# Fitting an antibody to a VOC domain-containing protein

Let's begin with a tryptophan. It sits on a strand of our target, a VOC domain-containing protein, the only one in a patch rich in glycines and charged side chains.

Here is the target: MNVERVKYVIWANDMDRALNFYETVFDGEIAKRSEVISEVVVAGATIGIHGGGEGSVTWTGMTFQVADVVQGASEVKAAGGTLTREPQEEDGEPPHLAMCRDPEGNEFMLTRKRS

And here is our starting antibody Fv: VH: QVQLQQSGGGSVKPGGSLKLSCSASGFSLTFGFVSWVRQTPEKRLEWVASMFSKDNTKYPDTVKGRFTISRDTVKNIVYLQMSSLRSEDTAMYYCVRLKRIGFYWGQGTTVTVSS VL: DVLLTQTPLSLPVSLGEQASISCRSSQSLEDDDDYTYQEWYLQKPGQSPKLLIYKVSNRASGVPDRFSGSGSGTDFTLKISRVEAEDLGIYYCFQPLDVVLTFGGGTKLEIK

A model of the two together, with the target as the first chain:
Amino acid sequence: MNVERVKYVIWANDMDRALNFYETVFDGEIAKRSEVISEVVVAGATIGIHGGGEGSVTWTGMTFQVADVVQGASEVKAAGGTLTREPQEEDGEPPHLAMCRDPEGNEFMLTRKRS
Amino acid sequence: QVQLQQSGGGSVKPGGSLKLSCSASGFSLTFGFVSWVRQTPEKRLEWVASMFSKDNTKYPDTVKGRFTISRDTVKNIVYLQMSSLRSEDTAMYYCVRLKRIGFYWGQGTTVTVSS
Amino acid sequence: DVLLTQTPLSLPVSLGEQASISCRSSQSLEDDDDYTYQEWYLQKPGQSPKLLIYKVSNRASGVPDRFSGSGSGTDFTLKISRVEAEDLGIYYCFQPLDVVLTFGGGTKLEIK
């Protein structure tokens, strides 16, 4: 099998709300906009967003590595997302993980590079 | 199985008005992509209205200005307000809502416009 | 505006025969991400239309494997390998992109 492209597909109940979230939080570039299937590019990766979501909580496996997990978690909340695990310091190190949910019910992680 | 319940059809004279309703239990119609489709006596399926993100709407020229799609977020109901009805508007009207695979379809509501 | 042209409009068959229905789109239904949003619906008498095939060739849940969809770009085909009595009804080609729902003219499958 010759693989020519890989992308992640997540679900949206409200397409504009979903696109606004990934554009605002992750500086995503909207490569395609449609009520049935849209695409946003974040750091060279393509996230497909399919309409017809019903708000079900779904673990996507997406992990966004960022410089500052506390700042990222704050931006997720400000954009209408929620945290399912708050960033926590350990042993004087900055937090390395936050577990998040976008407004559509898709769950993902924020991480940072460990020292 | 049908998850959308429709009401409000009937017979009316040309120039009259009707308001169709489409409701759901167990999921929301206040978000997502919802449309009205009609089936003529000749069995053609014709799109007549869409409502999508941020309550944006779109209509074909054949009904624009005469038909209005709307939704009541409290009652979880989508409406089709039809005015200035013509004999060619006689059809079975279906509400449809985008889902992960295909659409949910209502059971249909008959509208008859005749002298 | 997308226009879907189905042929034939009426398709008489004997039980057990193969049936083939064609749909031609005025514009390509392919998009850049490898998806082609073309669907087939079956409407049996007295019922709402029901999804048969989605994304050209994928059978919806509960659809027998005697139904197959194929095609690309502007040309699509639905085949029924051995027609059974429960297959009778009207078949519609459909595309849902761009908030405009477009249907083909329908093909009535009926017994000779």
């Amino acid at each position: 099998m010759n693989v020519e492209r890989v992308k992640y597909v997540i679900w949206a109940n409200d397409m504009d709300r979903a696109l606004n979230f990934y554009e605002t939080v992750f500086d995503g570039e909207i490569a395609k906009r449609s009520e049935v299937i849209s695409e946003v590019v974040v750091a060279g990766a393509t996230i497909g967003i399919h309409g017809g979501g019903e708000g079900s909580v779904t673990w996507t496996g997406m992990t966004f590595q960022v410089a500052d997990v506390v700042q990222g978690a704050s931006e997720v909340k400000a954009a209408g997302g929620t945290l399912t695990r708050e960033p926590q310091e350990e042993d004087g190190e900055p937090p390395h993980l936050a577990m998040c949910r976008d407004p559509e019910g898709n769950e993902f992680m924020l991480t940072r590079k460990r020292s | 199985q049908v998850q959308l319940q429709q009401s409000g059809g009937g017979s009316v004279k040309p120039g009259g008005s009707l308001k169709l309703s489409c409701s759901a239990s167990g999921f929301s119609l206040t978000f997502g992509f919802v449309s009205w489709v009609r089936q003529t006596p000749e069995k053609r399926l014709e799109w007549v209205a869409s409502m999508f993100s941020k309550d944006n709407t779109k209509y074909p020229d054949t009904v624009k200005g005469r038909f209005t799609i709307s939704r009541d977020t409290v009652k979880n109901i989508v409406y089709l307000q039809m005015s200035s009805l013509r004999s060619e508007d006689t059809a079975m009207y279906y509400c449809v809502r985008l889902k992960r695979i295909g659409f949910y379809w209502g059971q249909g509501t008959t509208v008859t416009v005749s002298s | 505006d997308v226009l879907l042209t189905q042929t034939p409009l009426s398709l008489p068959v004997s039980l057990g025969e193969q049936a083939s229905i064609s749909c031609r789109s005025s514009q390509s239904l392919e998009d850049d991400d490898d998806y082609t949003y073309q669907e087939w619906y079956l409407q049996k008498p007295g019922q709402s239309p029901k999804l048969l095939i989605y994304k050209v060739s994928n059978r919806a849940s509960g659809v027998p494997d005697r139904f197959s969809g194929s095609g690309s770009g502007t040309d699509f085909t639905l085949k029924i390998s051995r027609v059974e009595a429960e297959d009778l009804g009207i078949y519609y080609c459909f595309q849902p992109l761009d908030v405009v729902l477009t249907f083909g003219g329908g093909t009535k499958l009926e017994i000779k």

All the effects we discuss are judged at the interface of computed structures; neither structures nor outcomes are measured. Numbering runs sequentially along each chain, without an antibody scheme. We compare each variant with the best design so far, the reference.

## Heavy-chain L to P at position 98

Checked in silico, L to P at position 98, in CDR-H3, looks like a downgrade. Neither design can be placed reliably on the target, so contacts offer no explanation. We keep the starting design.

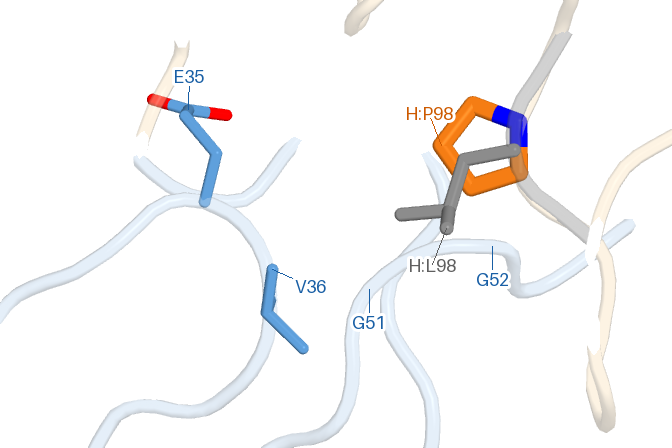
Heavy-chain L to P at position 98, with the old side chain gray, the new one orange, and target E35, V36, G51 and G52 blue. Here and below, any dashes link polar atoms that lie close in one sampled model; a bond that most other predictions lack is treated as absent in the text.

## Heavy-chain F to G at position 31 and light-chain D to F at position 33

Combining F to G at position 31 in CDR-H1 with D to F at position 33 in CDR-L1 is predicted to tighten binding. A credible pose now emerges: heavy-chain G31 grazes target N13 and D14, while light-chain F33 rests against target E39. We cannot credit either replacement alone, and both enter the reference.

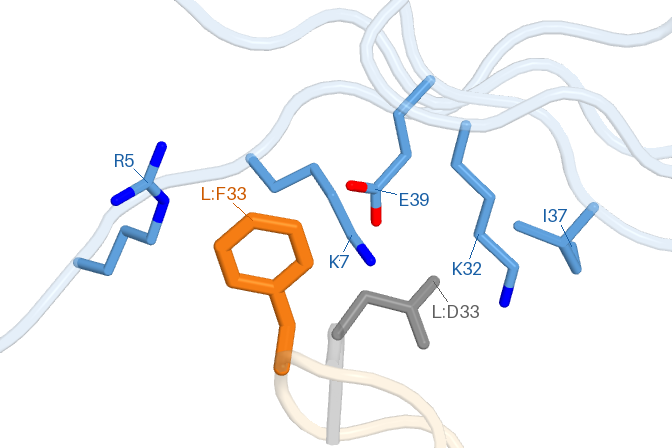
Light-chain D to F at position 33, with target R5, K7, K32, I37 and E39.

## Heavy-chain L to Y at position 98

Following Y's replacement of L at position 98, the modelled complex shows impaired binding. The leucine lies against target G51 and G52; with tyrosine, the pose becomes uncertain. Since proline also fares worse, I suspect this spot suits leucine's particular size and flexibility. Leucine stays.

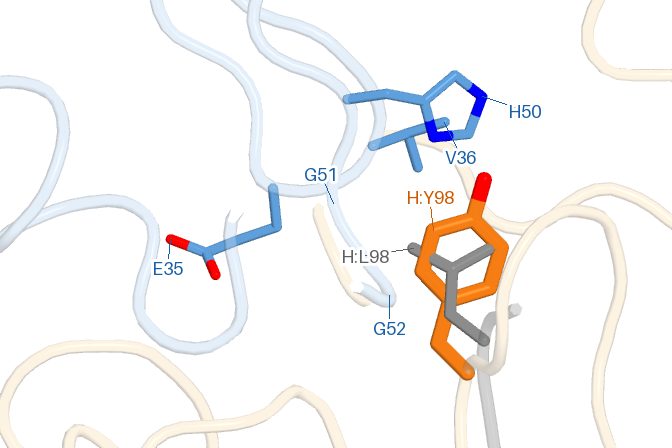
Heavy-chain L to Y at position 98, with target V36, G51 and G52.

## Light-chain Y to H at position 35

With Y to H at position 35, in CDR-L1, the predicted grip neither tightens nor loosens. Tyrosine leans on target I37, whereas histidine only brushes target K7, and light-chain Y37 loses its hydrogen bond to target K32. Those contacts seem dispensable here. The reference stands.

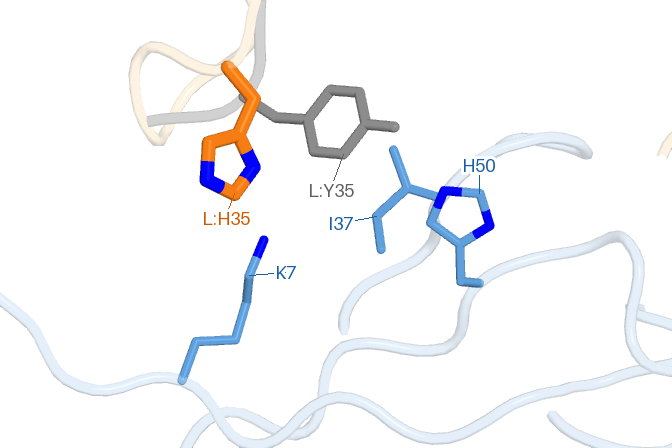
Light-chain Y to H at position 35, with target K7, I37 and H50.

## Light-chain P to V at position 96

In silico, P to V at position 96, in CDR-L3, looks like an upgrade. Proline hardly reaches target V36, but valine settles against it.

Hydrogen bonds shift too. Heavy-chain S53 and light-chain D98 reach the target backbone at M15 and E35, respectively, and heavy-chain R100 reaches target T58, while light-chain Y37 releases target K32. Better hydrophobic packing and a less constrained loop may both help. We carry valine forward.

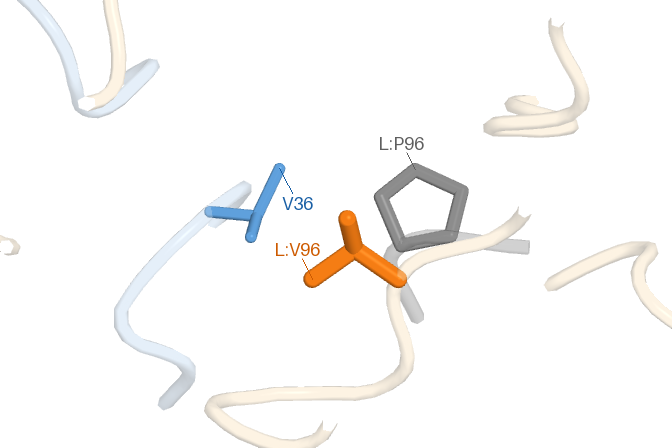
Light-chain P to V at position 96, with target V36.

## Light-chain F to D at position 33

Reverting F to D at position 33 is expected to leave binding much the same. The ring lies along target R5, K7 and E39. Aspartate instead forms a salt bridge with R5 but sits near the negative E39, and heavy-chain R100 loses its bond to target T58. Gains and losses plausibly cancel. We keep phenylalanine, although it appears unnecessary at this stage.

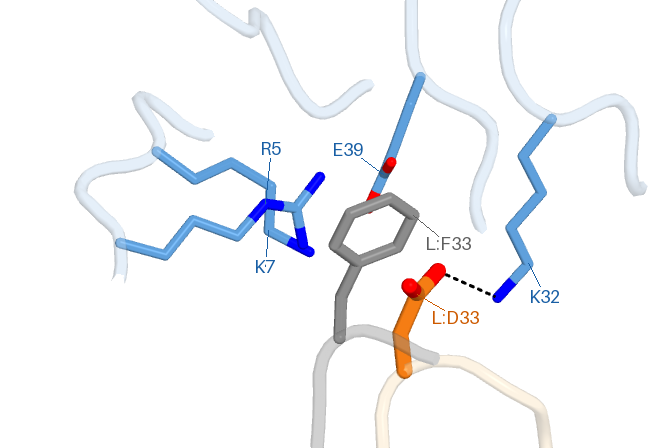
Light-chain F to D at position 33, with target R5, K7, K32 and E39.

## Heavy-chain F to A at position 52

Following F to A at position 52, in CDR-H2, the computed complex shows improved binding. Both side chains touch target E35, so look next door. Heavy-chain S53 trades its hydrogen bond to the target's M15 backbone for packing against that residue, and its own backbone now bonds to E35.

Removing the ring probably lets the loop settle, outweighing a lost contact between light-chain F33 and target R5. Alanine joins the reference.

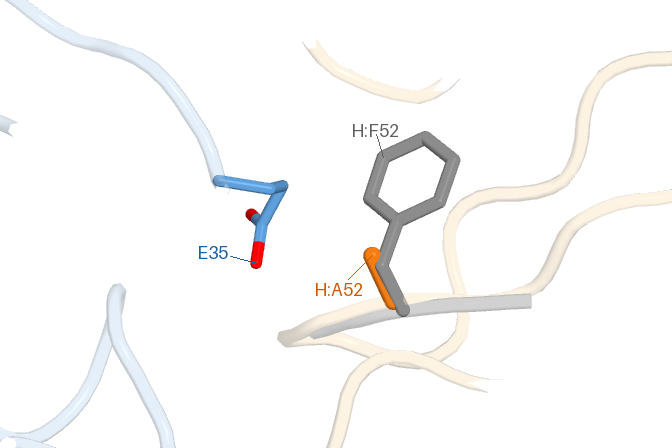
Heavy-chain F to A at position 52, with target E35.

## Heavy-chain S to Y at position 53

With S to Y at position 53, the predicted grip loosens sharply. Serine nestles against target D14, M15 and D16, hydrogen bonding to the D16 backbone and to E35. Tyrosine retains only packing against D16, and the backbone of heavy-chain T30 loses its bond to target N13. The ring seems too large for this polar niche, and serine stays.

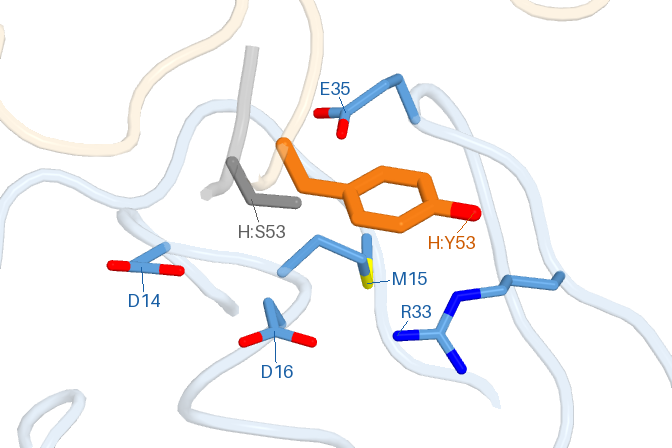
Heavy-chain S to Y at position 53, with target D14, M15, D16 and E35.

## Heavy-chain R to Q at position 97

Checked computationally, R to Q at position 97, in CDR-H3, looks like a wash. Arginine hydrogen bonds to target N13 and the G53 backbone. Glutamine finds no lasting partner, and heavy-chain Y104 also lets go of target E54.

New packing may compensate: heavy-chain F33 and K99 meet target E35 and E54, respectively, and light-chain F33 meets target E39. We retain arginine.

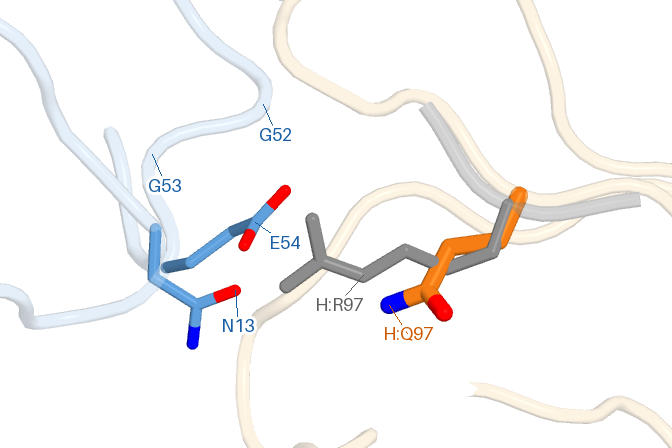
Heavy-chain R to Q at position 97, with target N13, G52, G53 and E54.

## Heavy-chain K to G at position 99

Introducing K to G at position 99, also in CDR-H3, is predicted to make binding tighter. Either residue merely skims target G51, G52 and E54, so direct contacts explain little. Heavy-chain F27 does gain packing against target E54, perhaps because glycine frees space or relaxes the loop. We adopt glycine.

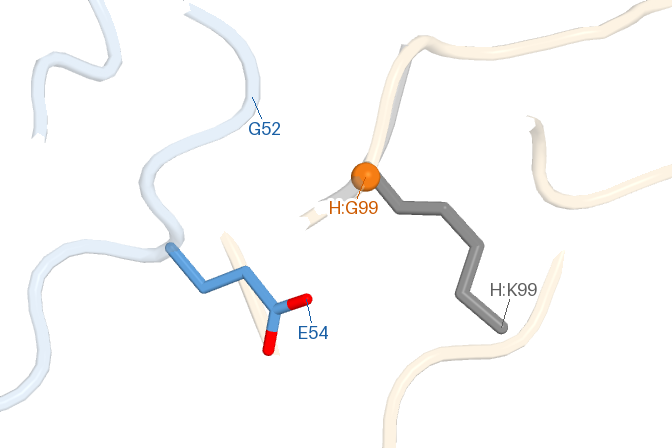
Heavy-chain K to G at position 99, with target G52 and E54.

## Heavy-chain Y to F at position 104

After Y to F at position 104, in CDR-H3, the modelled complex shows essentially unchanged binding. The ring still meets target E54, but its hydrogen bond disappears, as does heavy-chain F27's contact there. The hydroxyl apparently adds little. The reference keeps tyrosine.

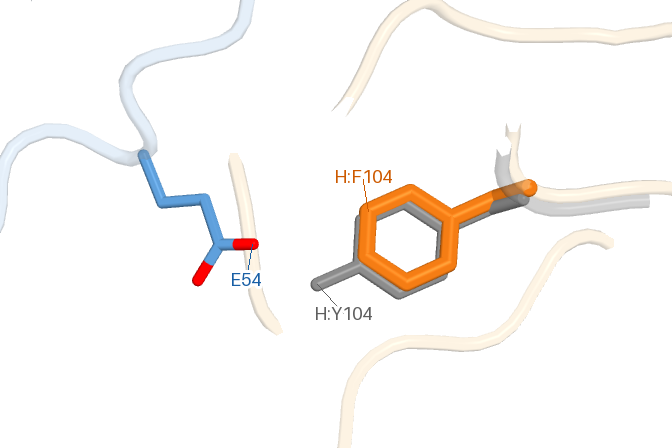
Heavy-chain Y to F at position 104, with target E54.

## Heavy-chain G to L at position 26

With G to L at position 26, in CDR-H1, the computed grip holds about steady. Glycine just grazes target E54, and leucine makes no persistent contact. Although heavy-chain F33 gains packing against target E35, position 26 looks peripheral. We leave it as glycine.

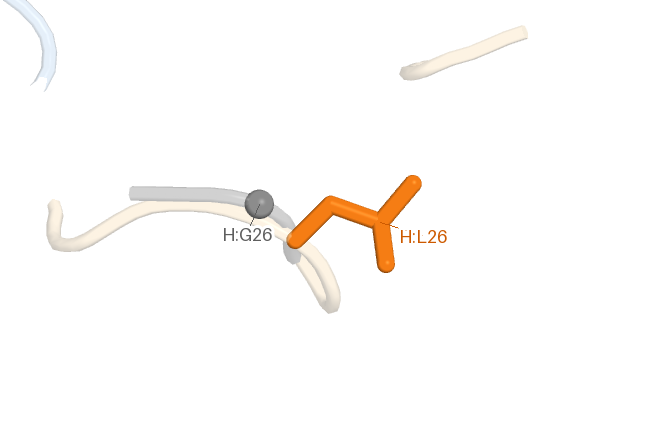
Heavy-chain G to L at position 26, with no target residue near enough to draw.

## Light-chain Y to F at position 37

In silico, Y to F at position 37, in CDR-L1, looks like a step up. Tyrosine contacts target V36, while phenylalanine reaches I37 and H50 as well. Heavy-chain F33 also gains contact with target E35.

Remember that this tyrosine has already lost its bond to target K32. Shedding an unused hydroxyl may let the ring sit more snugly on a largely nonpolar surface. Phenylalanine enters the reference.

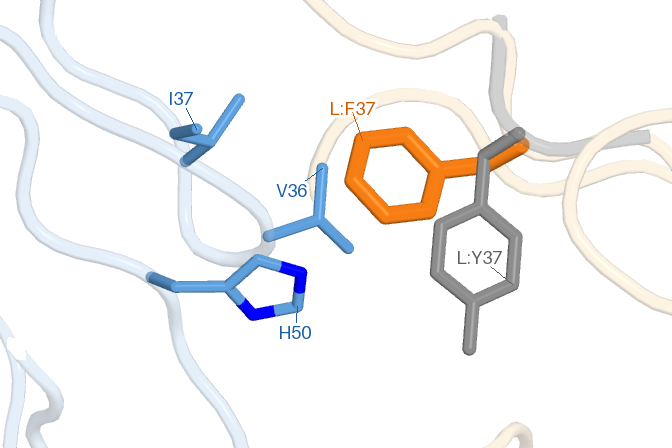
Light-chain Y to F at position 37, with target V36, I37 and H50.

## Light-chain Y to F at position 35

Adding Y to F at position 35 is expected to make no real difference to binding. Both rings lie against target I37 and H50, so here the same replacement brings no new partners. Tyrosine stays.

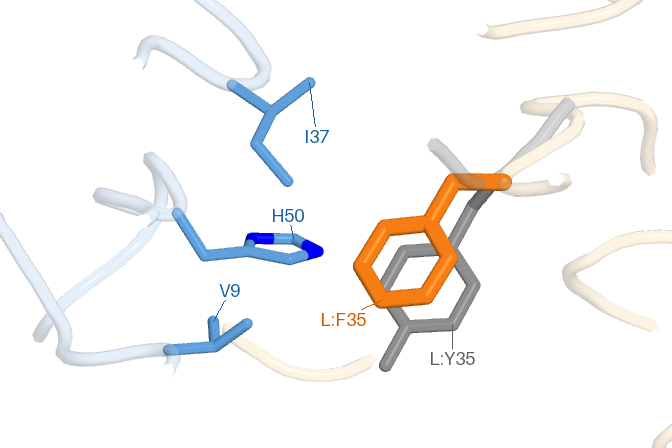
Light-chain Y to F at position 35, with target V9, I37 and H50.

## Heavy-chain N to T at position 56

Following N to T at position 56, in CDR-H2, predicted binding is about the same. Neither residue engages the target consistently, and heavy-chain F33 loses contact with target E35 at no evident cost. We keep asparagine.

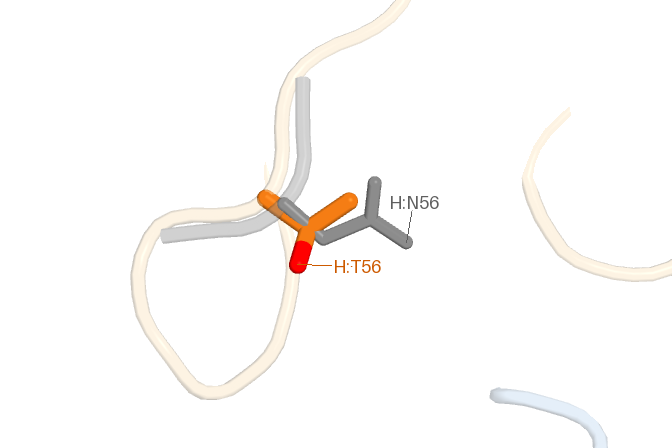
Heavy-chain N to T at position 56, with no target residue within drawing range.

## What the predictions favor

Our best design is predicted to bind far better than the start, in a well-defined pose. It carries heavy-chain G31, A52 and G99, and light-chain F33, F37 and V96.

Here is its sequence: VH: QVQLQQSGGGSVKPGGSLKLSCSASGFSLTGGFVSWVRQTPEKRLEWVASMASKDNTKYPDTVKGRFTISRDTVKNIVYLQMSSLRSEDTAMYYCVRLGRIGFYWGQGTTVTVSS VL: DVLLTQTPLSLPVSLGEQASISCRSSQSLEDDFDYTFQEWYLQKPGQSPKLLIYKVSNRASGVPDRFSGSGSGTDFTLKISRVEAEDLGIYYCFQVLDVVLTFGGGTKLEIK

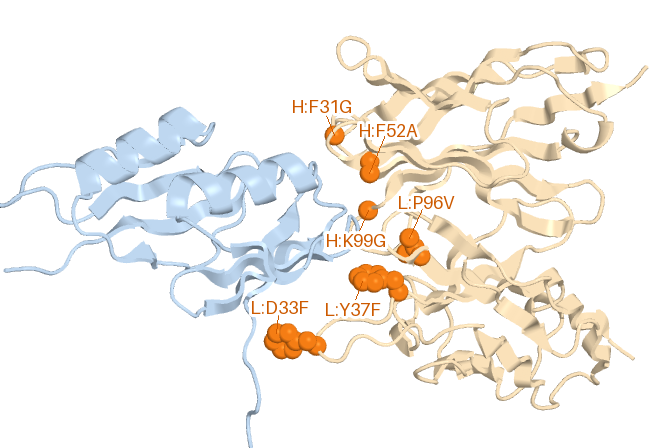
The whole final complex, with the target pale blue, the binder pale orange, and side chains that differ from the start as orange spheres.

So what does this target want? The predictions favor nonpolar side chains around target V36: light-chain F37 and V96, and heavy-chain L98. They also favor small heavy-chain residues, with alanine at 52, a hydrogen-bonding serine at 53 and glycine at 99.

Our opening tryptophan, target W11, meets heavy-chain R100, while light-chain D31, D32 and D34 form salt bridges with the target's R5, K7 and K32 cluster. No variant tests those binder positions, so their importance remains open. Light-chain positions 33 and 35 and heavy-chain positions 26, 56, 97 and 104 tolerate the replacements tried.

What the predictions tell us to avoid is proline or tyrosine at heavy-chain position 98 and, above all, a bulky tyrosine in place of heavy-chain S53.